# Recognition of a RapZ C-terminal domain-containing protein by a minibinder

The target was a RapZ C-terminal domain-containing protein from the fungal family Mytilinidiaceae, possibly a single domain of the full protein.

Target sequence: MYGFNPPPRRRPRPRLLLFTYASAHTPHHTPFSAHFRVPVLSLLDVSRCRVPPRDICATMTGLDAECRRYVFQCPRIRQIYEAGRRMVEDAVWHGAPVALGVSCGSGTHRSVSFVERMARELRGRGWEVGVVHLDIGRGR

Starting 69-residue minibinder: MNEDLKPKIENKKAFAALSEEQQEEALRQFYELAEEVGDFAIESGAVFVVDVDGVSIPFKFVPKEEANQ

The target's site included the strand from Glu128 to His133, the loop residues Leu134 and Ile136 beyond it, and Arg15 and Leu17 on another strand. Phe32, the stretch from His35 to Val38, and the helical Arg123 also contributed. Every structure and outcome here came from prediction, not laboratory measurement.

Each trial was compared with the working design, the best found up to that point.

## Trial 1: Glu20Pro and Glu24Lys

The binder's Glu20 and Glu24, both in helix 2, had no lasting contact with the target. When Glu20Pro and Glu24Lys were modeled, the complex was stabilized, and both entered the working design. Neither new residue engaged the target, so any benefit was probably indirect, perhaps through the helix's conformation or charge.

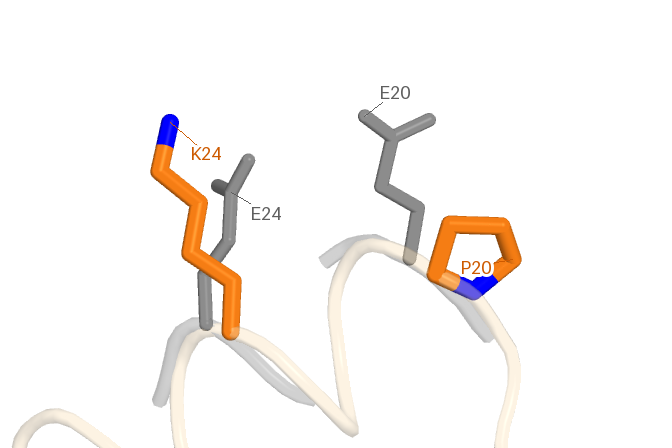
Glu20Pro and Glu24Lys, with old side chains gray and new ones orange; target residues, blue in other close-ups, are too distant to appear. Here and below, any dashes link polar atoms that lie close in one sampled model; the text follows the consensus of the predictions, so the two can differ.

## Trial 2: Val37Leu and Phe40His

Val37, in binder helix 2, rested against the target's Leu17 and Phe36; Phe40, in helix 3, met its Phe32, His35 and Leu134. Owing to Val37Leu and Phe40His, the predicted complex weakened. Leu37 traded Leu17 for Val132, His40 retained only His35, and the binder's Glu36 left the target's Val38. Disturbed hydrophobic packing was a plausible cause, though neither substitution was tested alone.

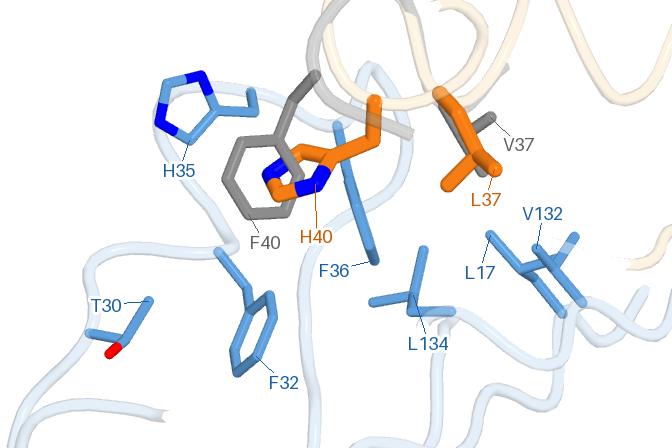
Val37Leu and Phe40His with target Leu17, Phe32, His35, Phe36, Val132 and Leu134.

## Trial 3: Glu36Met and Phe40Lys

Glu36, in binder helix 2, formed a salt bridge with the target's Arg15, touched Val38 and made a backbone hydrogen bond with Arg37. Glu36Met, together with Phe40Lys at the aromatic contact, probably left the binder holding less tightly in the model. Met36 kept the backbone bond but shifted to the target's Arg13 and Pro14, while Lys40 met only His35. Losing the polar pairing with Arg15 may have mattered.

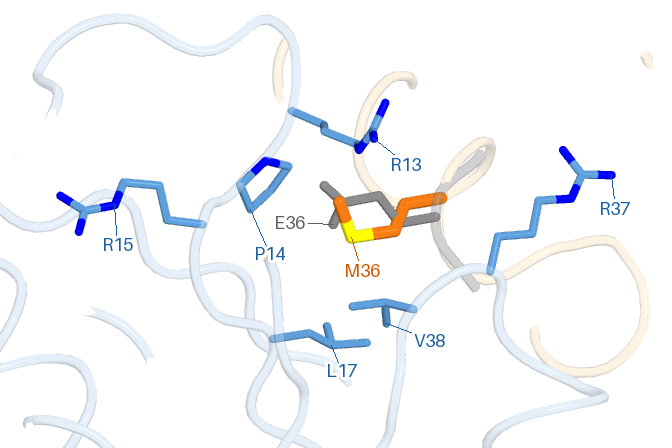
Glu36Met with target Arg13, Pro14, Arg15, Arg37 and Val38.

## Trial 4: Val50Gly and Asp51Val

In binder strand 2, Val50 grazed the target's Arg123 and Asp51 lay against it. Val50Gly and Asp51Val were expected to lower affinity. Val51 still met Arg123, but Gly50 made no stable contact. The binder's Val49 lost its backbone hydrogen bond to Arg123, and Glu36 lost the target's Val38. Glycine may have loosened the strand, while valine removed a charge complementary to arginine.

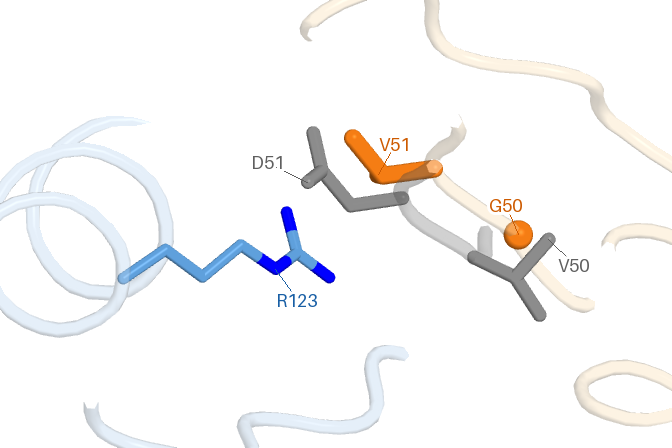
Val50Gly and Asp51Val with target Arg123.

## Trial 5: Leu33Asn and Ala46Asp

Leu33, in binder helix 2, covered the target's Gly130 and Val132, and the loop residue Ala46 sat against its Leu134. The predicted verdict on Leu33Asn with Ala46Asp was much worse binding. No reliable arrangement of the complex emerged, leaving no contacts to interpret. Placing a carboxylate against Leu134 was one possible cost.

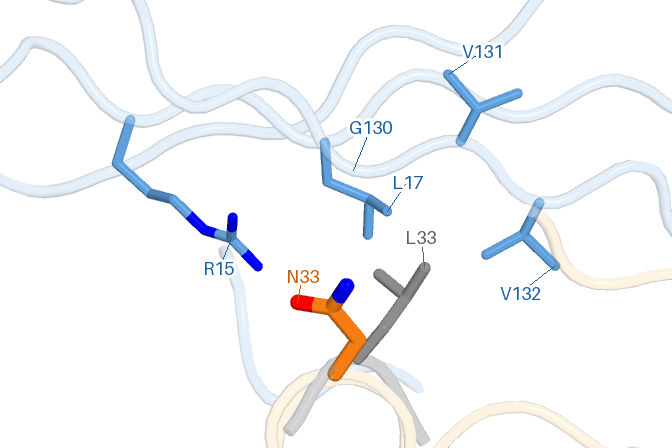
Leu33Asn, overlaid on the earlier pose, with target Gly130, Val131 and Val132.

## Trial 6: Glu36Ile and Ser56Asn

The binder's Glu36 paired with the target's Arg15, while Ser56, in strand 3, brushed Arg120 and Arg123. When Glu36Ile and Ser56Asn were modeled, the complex was destabilized. Ile36 kept the Arg37 and Val38 contacts but lost Arg15, and Asn56 skimmed the target's Glu116. The binder's Arg28 gained a salt bridge to the target's Glu128, although binder Glu32 also approached that like charge. As with methionine, a nonpolar residue at 36 seemed ill suited to Arg15.

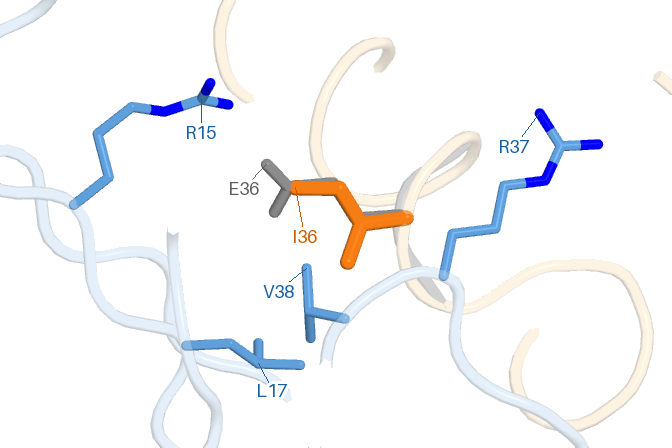
Glu36Ile with target Arg15, Leu17, Arg37 and Val38.

## Trial 7: Ala41Gly and Phe48Leu

Ala41, in binder helix 3, lightly touched the target's Val132 and Leu134; Phe48, in strand 2, leaned on Val132. Owing to Ala41Gly and Phe48Leu, the modeled complex weakened sharply. Leu48 still reached Val132 and Gly41 grazed only Leu134, while the binder's Val37 lost the target's Leu17. Shrinking both side chains may have underfilled the interface, and glycine also tends to destabilize helices.

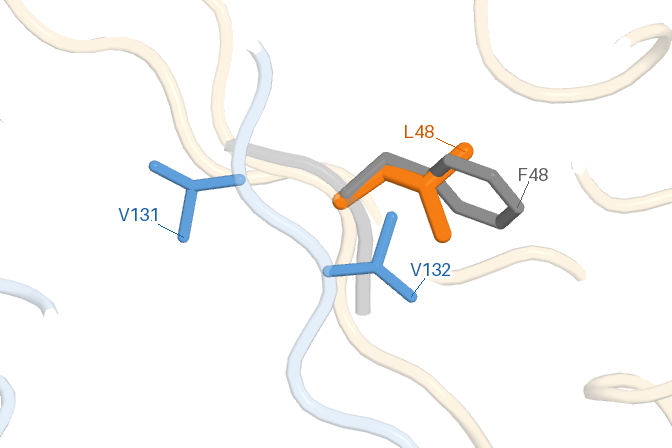
Phe48Leu with target Val131 and Val132.

## Trial 8: Val37Asn and Ala41Met

The binder's Val37 lay on the target's Leu17 and Phe36, and Ala41 just reached Val132 and Leu134. Val37Asn and Ala41Met probably left the modeled binder holding far less tightly. Asn37 kept valine's partners and Met41 pressed on the target's Phe36 and Leu134, but the binder's Glu36 lost both Val38 and its backbone bond to Arg37. A polar amide among hydrophobic groups, or crowding by methionine, could have been responsible.

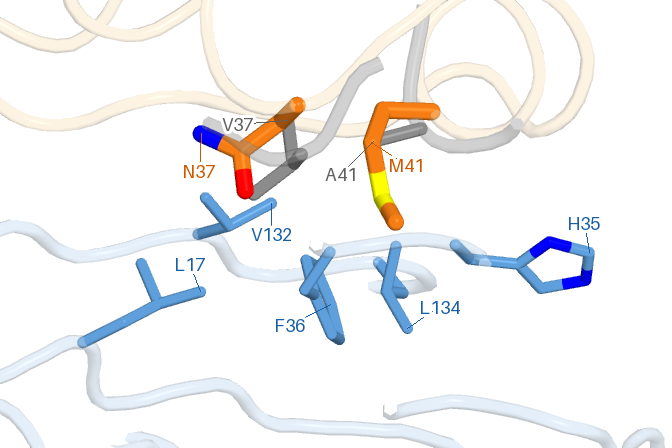
Val37Asn and Ala41Met with target Leu17, Phe36, Val132 and Leu134.

## Trial 9: Glu36Asp and Ala46Leu

The binder's Glu36 engaged the target's Arg15, Arg37 and Val38, and Ala46 abutted Leu134. Glu36Asp and Ala46Leu were expected to lower affinity greatly. Yet both new residues preserved those interactions, and binder Phe40 gained the target's Phe36. Apart from binder Glu32 nearing the target's like-charged Glu128, the contacts offered little explanation. Leucine may have been too bulky for the loop.

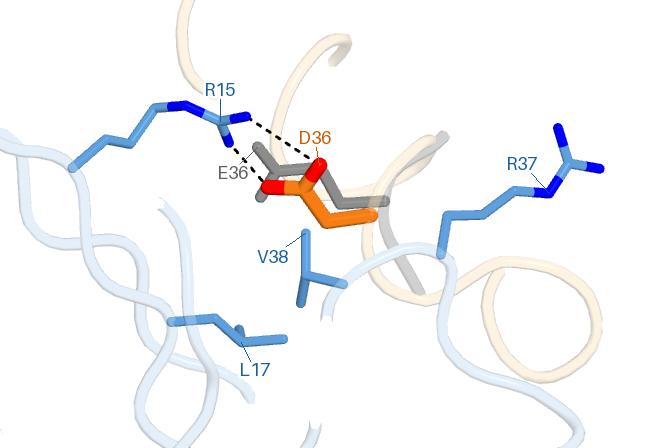
Glu36Asp with target Arg15, Arg37 and Val38.

## Trial 10: Glu35Leu and Phe40Lys

Glu35, in binder helix 2, formed a salt bridge with the target's Arg37, and Phe40 met Phe32, His35 and Leu134. The computed verdict on Glu35Leu with Phe40Lys was roughly steady binding, and the working design stood. Leu35 bonded to Arg37 through its backbone, while Lys40 only skimmed His35. Neither the bridge nor the ring appeared essential, which cast suspicion on Glu36Met in trial 3.

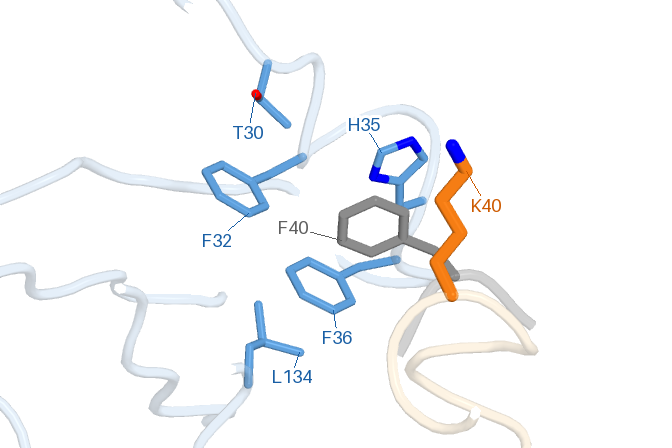
Phe40Lys with target Phe32, His35 and Leu134.

## Trial 11: Glu36Asp and Phe48Tyr

The binder's Glu36 bridged to the target's Arg15, and Phe48 rested on Val132. When Glu36Asp and Phe48Tyr were modeled, the complex was essentially unaffected, and neither was retained. Asp36 and Tyr48 reproduced the earlier contacts, presumably because charge and aromatic character were conserved. This tolerance of aspartate pointed to Ala46Leu as the main liability in trial 9.

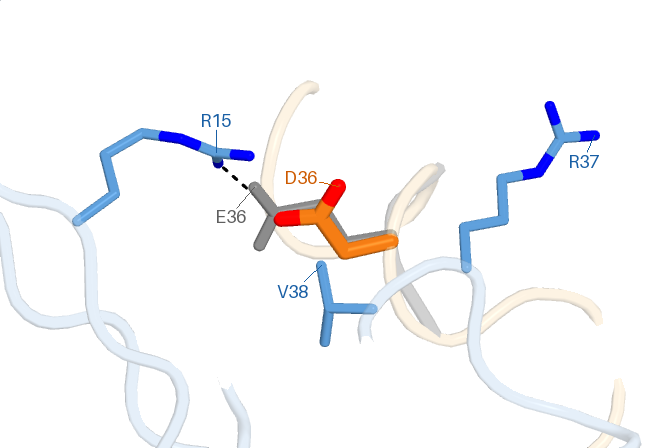
Glu36Asp with target Arg15, Arg37 and Val38.

## Trial 12: Phe40Gln and Ser44Val

In binder helix 3, Phe40 contacted the target's Phe32, His35 and Leu134, and Ser44 brushed Leu134. With Phe40Gln and Ser44Val, the predicted complex stayed about as strong, and the working design was unchanged. Gln40 lay against His35 and hydrogen-bonded to it, while Val44 settled on Leu134. These gains may have offset the missing ring.

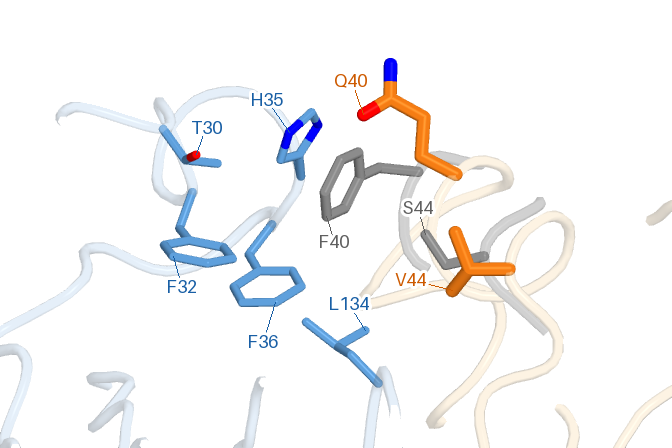
Phe40Gln and Ser44Val with target Phe32, His35 and Leu134.

## Trial 13: Leu33Glu and Ser44Ala

The binder's Leu33 covered the target's Gly130 and Val132, while Ser44 grazed Leu134. Leu33Glu and Ser44Ala probably left the modeled binder holding more tightly, and both joined the working design. Glu33 stayed on Gly130 and hydrogen-bonded to the backbone of Val131; Ala44 remained marginal to Leu134. Binder Val49 lost its bond to the target's Arg123, and binder Glu32 neared Glu128. Glutamate's reach to the target strand and alanine's helical preference could each have outweighed those costs.

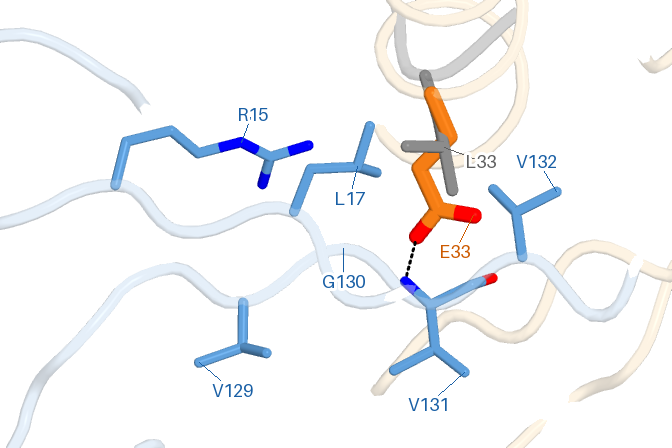
Leu33Glu with target Gly130, Val131 and Val132.

## Trial 14: Val37Arg and Ala44Met

In the updated binder, Val37 rested on the target's Phe36 and Ala44 just reached Leu134. Val37Arg and Ala44Met were expected to lower affinity severely. The complex could not be placed with confidence. A long, charged arginine was probably a poor fit for valine's hydrophobic niche, though methionine may have contributed.

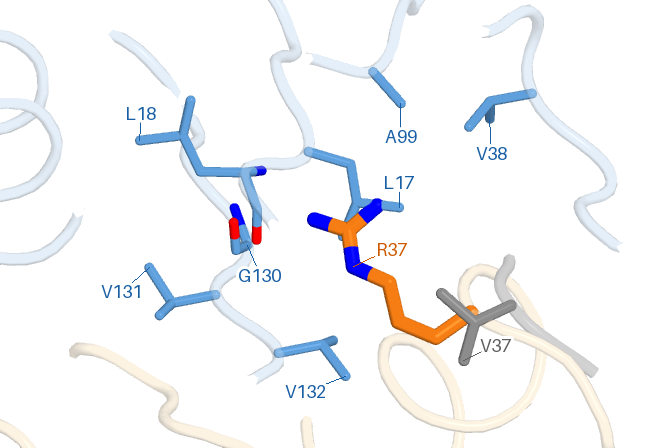
Val37Arg, overlaid on the earlier pose, with target Leu17, Val38 and Val132.

## Trial 15: Glu36Asp and Ala46Tyr

The binder's Glu36 still engaged the target's Arg15, Arg37 and Val38, and Ala46 adjoined Leu134. The predicted verdict on Glu36Asp with Ala46Tyr was far poorer binding. No dependable bound structure was obtained. Since Asp36 had been tolerated in trial 11, tyrosine was the likelier cause, consistent with limited room at position 46.

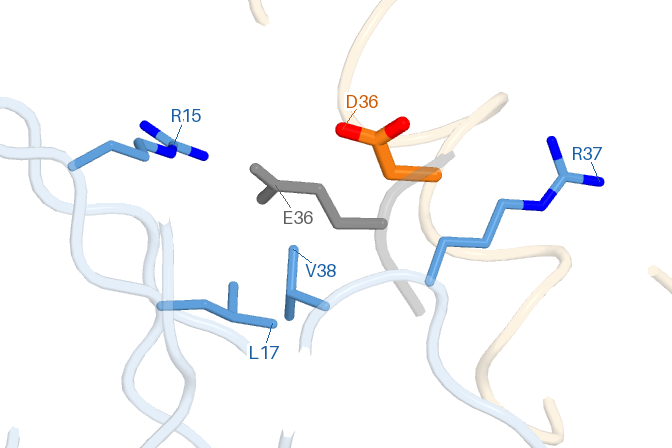
Glu36Asp, overlaid on the earlier pose, with target Arg15, Arg37 and Val38.

## Trial 16: Ala41Gly and Asp51Asn

The binder's Ala41 lightly met the target's Val132 and Leu134, and Asp51 lay against Arg123. When Ala41Gly and Asp51Asn were modeled, the complex was strongly destabilized. Asn51 stayed on Arg123, but Gly41 lost regular contact. This outcome came despite binder Glu32 bridging to the target's Arg15 and binder Phe40 gaining the target's Phe36 and Leu134. Glycine was again suspect, although the lost charge at 51 could also have mattered.

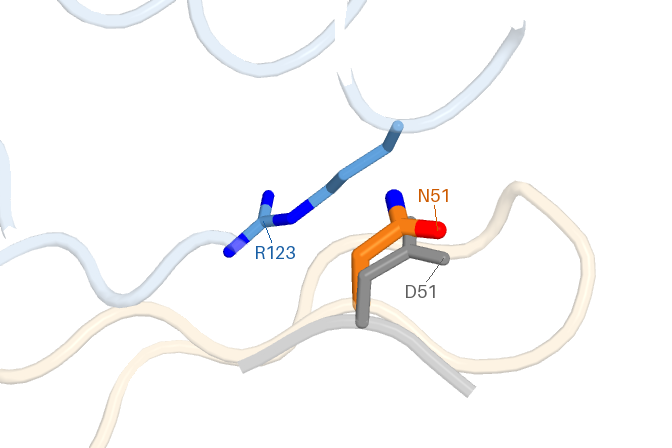
Asp51Asn with target Arg123.

## Trial 17: Glu33Asp and Glu36Arg

The binder's Glu33 contacted the target's Gly130 and Val131, and Glu36 paired with Arg15. With Glu33Asp and Glu36Arg, the predicted complex remained about as strong, and neither was kept. Asp33 took over the Arg15 salt bridge and touched Leu17. Arg36 retained Arg37 and Val38 and, despite the like charge, lay along Arg15 and bonded to its backbone. The binder's Gln29 also hydrogen-bonded to Arg15, so new polar partners apparently compensated for the charge reversal.

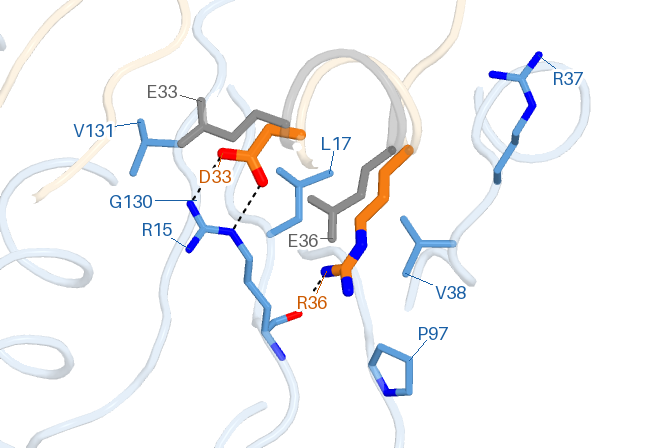
Glu33Asp and Glu36Arg with target Arg15, Leu17, Arg37 and Val38.

## Trial 18: Asp4Asn and Leu5Tyr

The binder's Asp4, in a loop, and Leu5, in strand 1, had no persistent target contacts. Asp4Asn and Leu5Tyr probably left the modeled binder holding more tightly, and both entered the working design. Neither new residue engaged the target, so contacts did not explain the gain; an effect on the binder's own fold was possible.

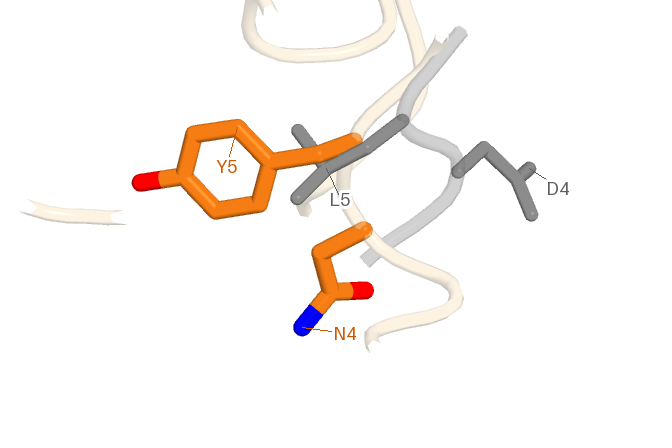
Asp4Asn and Leu5Tyr, with the old binder overlaid on the new pose and no target residue near enough to appear.

## Trial 19: Glu35Tyr and Phe40Arg

The binder's Glu35 now only brushed the target's Arg37, while Phe40 met Phe32 and His35. Glu35Tyr and Phe40Arg were expected to lower affinity. Tyr35 lay against Arg37 and bonded to it through the backbone. Arg40 hydrogen-bonded to His35 but lost Phe32, and binder Val37 left the target's Leu17. Since other replacements at 35 and 40 had been tolerated, the disturbed packing around Val37 may have mattered more.

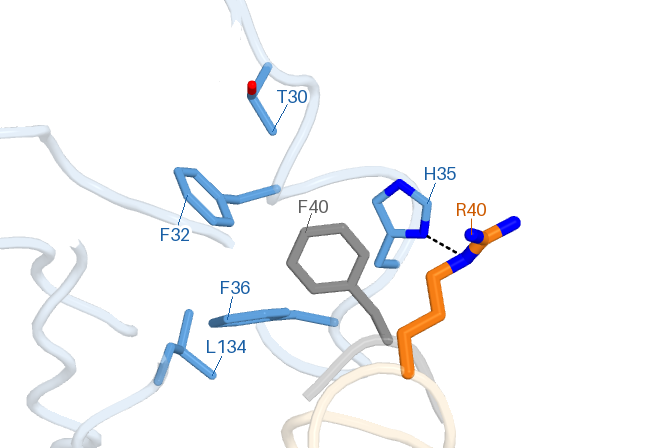
Phe40Arg with target Phe32, His35 and Leu134.

## The resulting design

The best design came from trial 18 and carried Asp4Asn, Leu5Tyr, Glu20Pro, Glu24Lys, Leu33Glu and Ser44Ala. Its interface was modeled with confidence, and its predicted binding far surpassed that of the starting design.

Final sequence: MNENYKPKIENKKAFAALSPEQQKEALRQFYEEAEEVGDFAIEAGAVFVVDVDGVSIPFKFVPKEEANQ

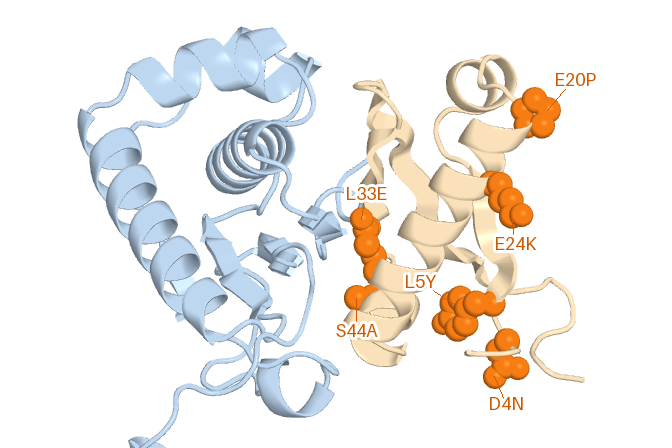
The final complex, with the target pale blue, the binder pale orange and substituted side chains as orange spheres.

## What the target asked of a binder

The predictions favored a binder strand paired with the target's: Val47 and Val49 made backbone hydrogen bonds with His133 and Val131. Between them, aromatic Phe48 or Tyr48 covered Val132, and farther along Asp51 met Arg123.

In the binder's helices, they favored compact, hydrophobic Val37 against the target's Leu17 and Phe36, and Glu33 reaching the Val131 backbone. Position 36 suited an acid facing Arg15, with arginine tolerated alongside Asp33. Phe40 met the target's Phe32 and His35 but was sometimes replaceable, as was Glu35. Near Leu134, alanine was preferred at binder positions 41 and 46.

The predictions disfavored larger residues at 46, glycine or methionine at 41, larger or polar residues at 37, nonpolar residues at 36, and glycine at 50 combined with valine at 51. Because substitutions always came in pairs, these individual preferences remained inferences.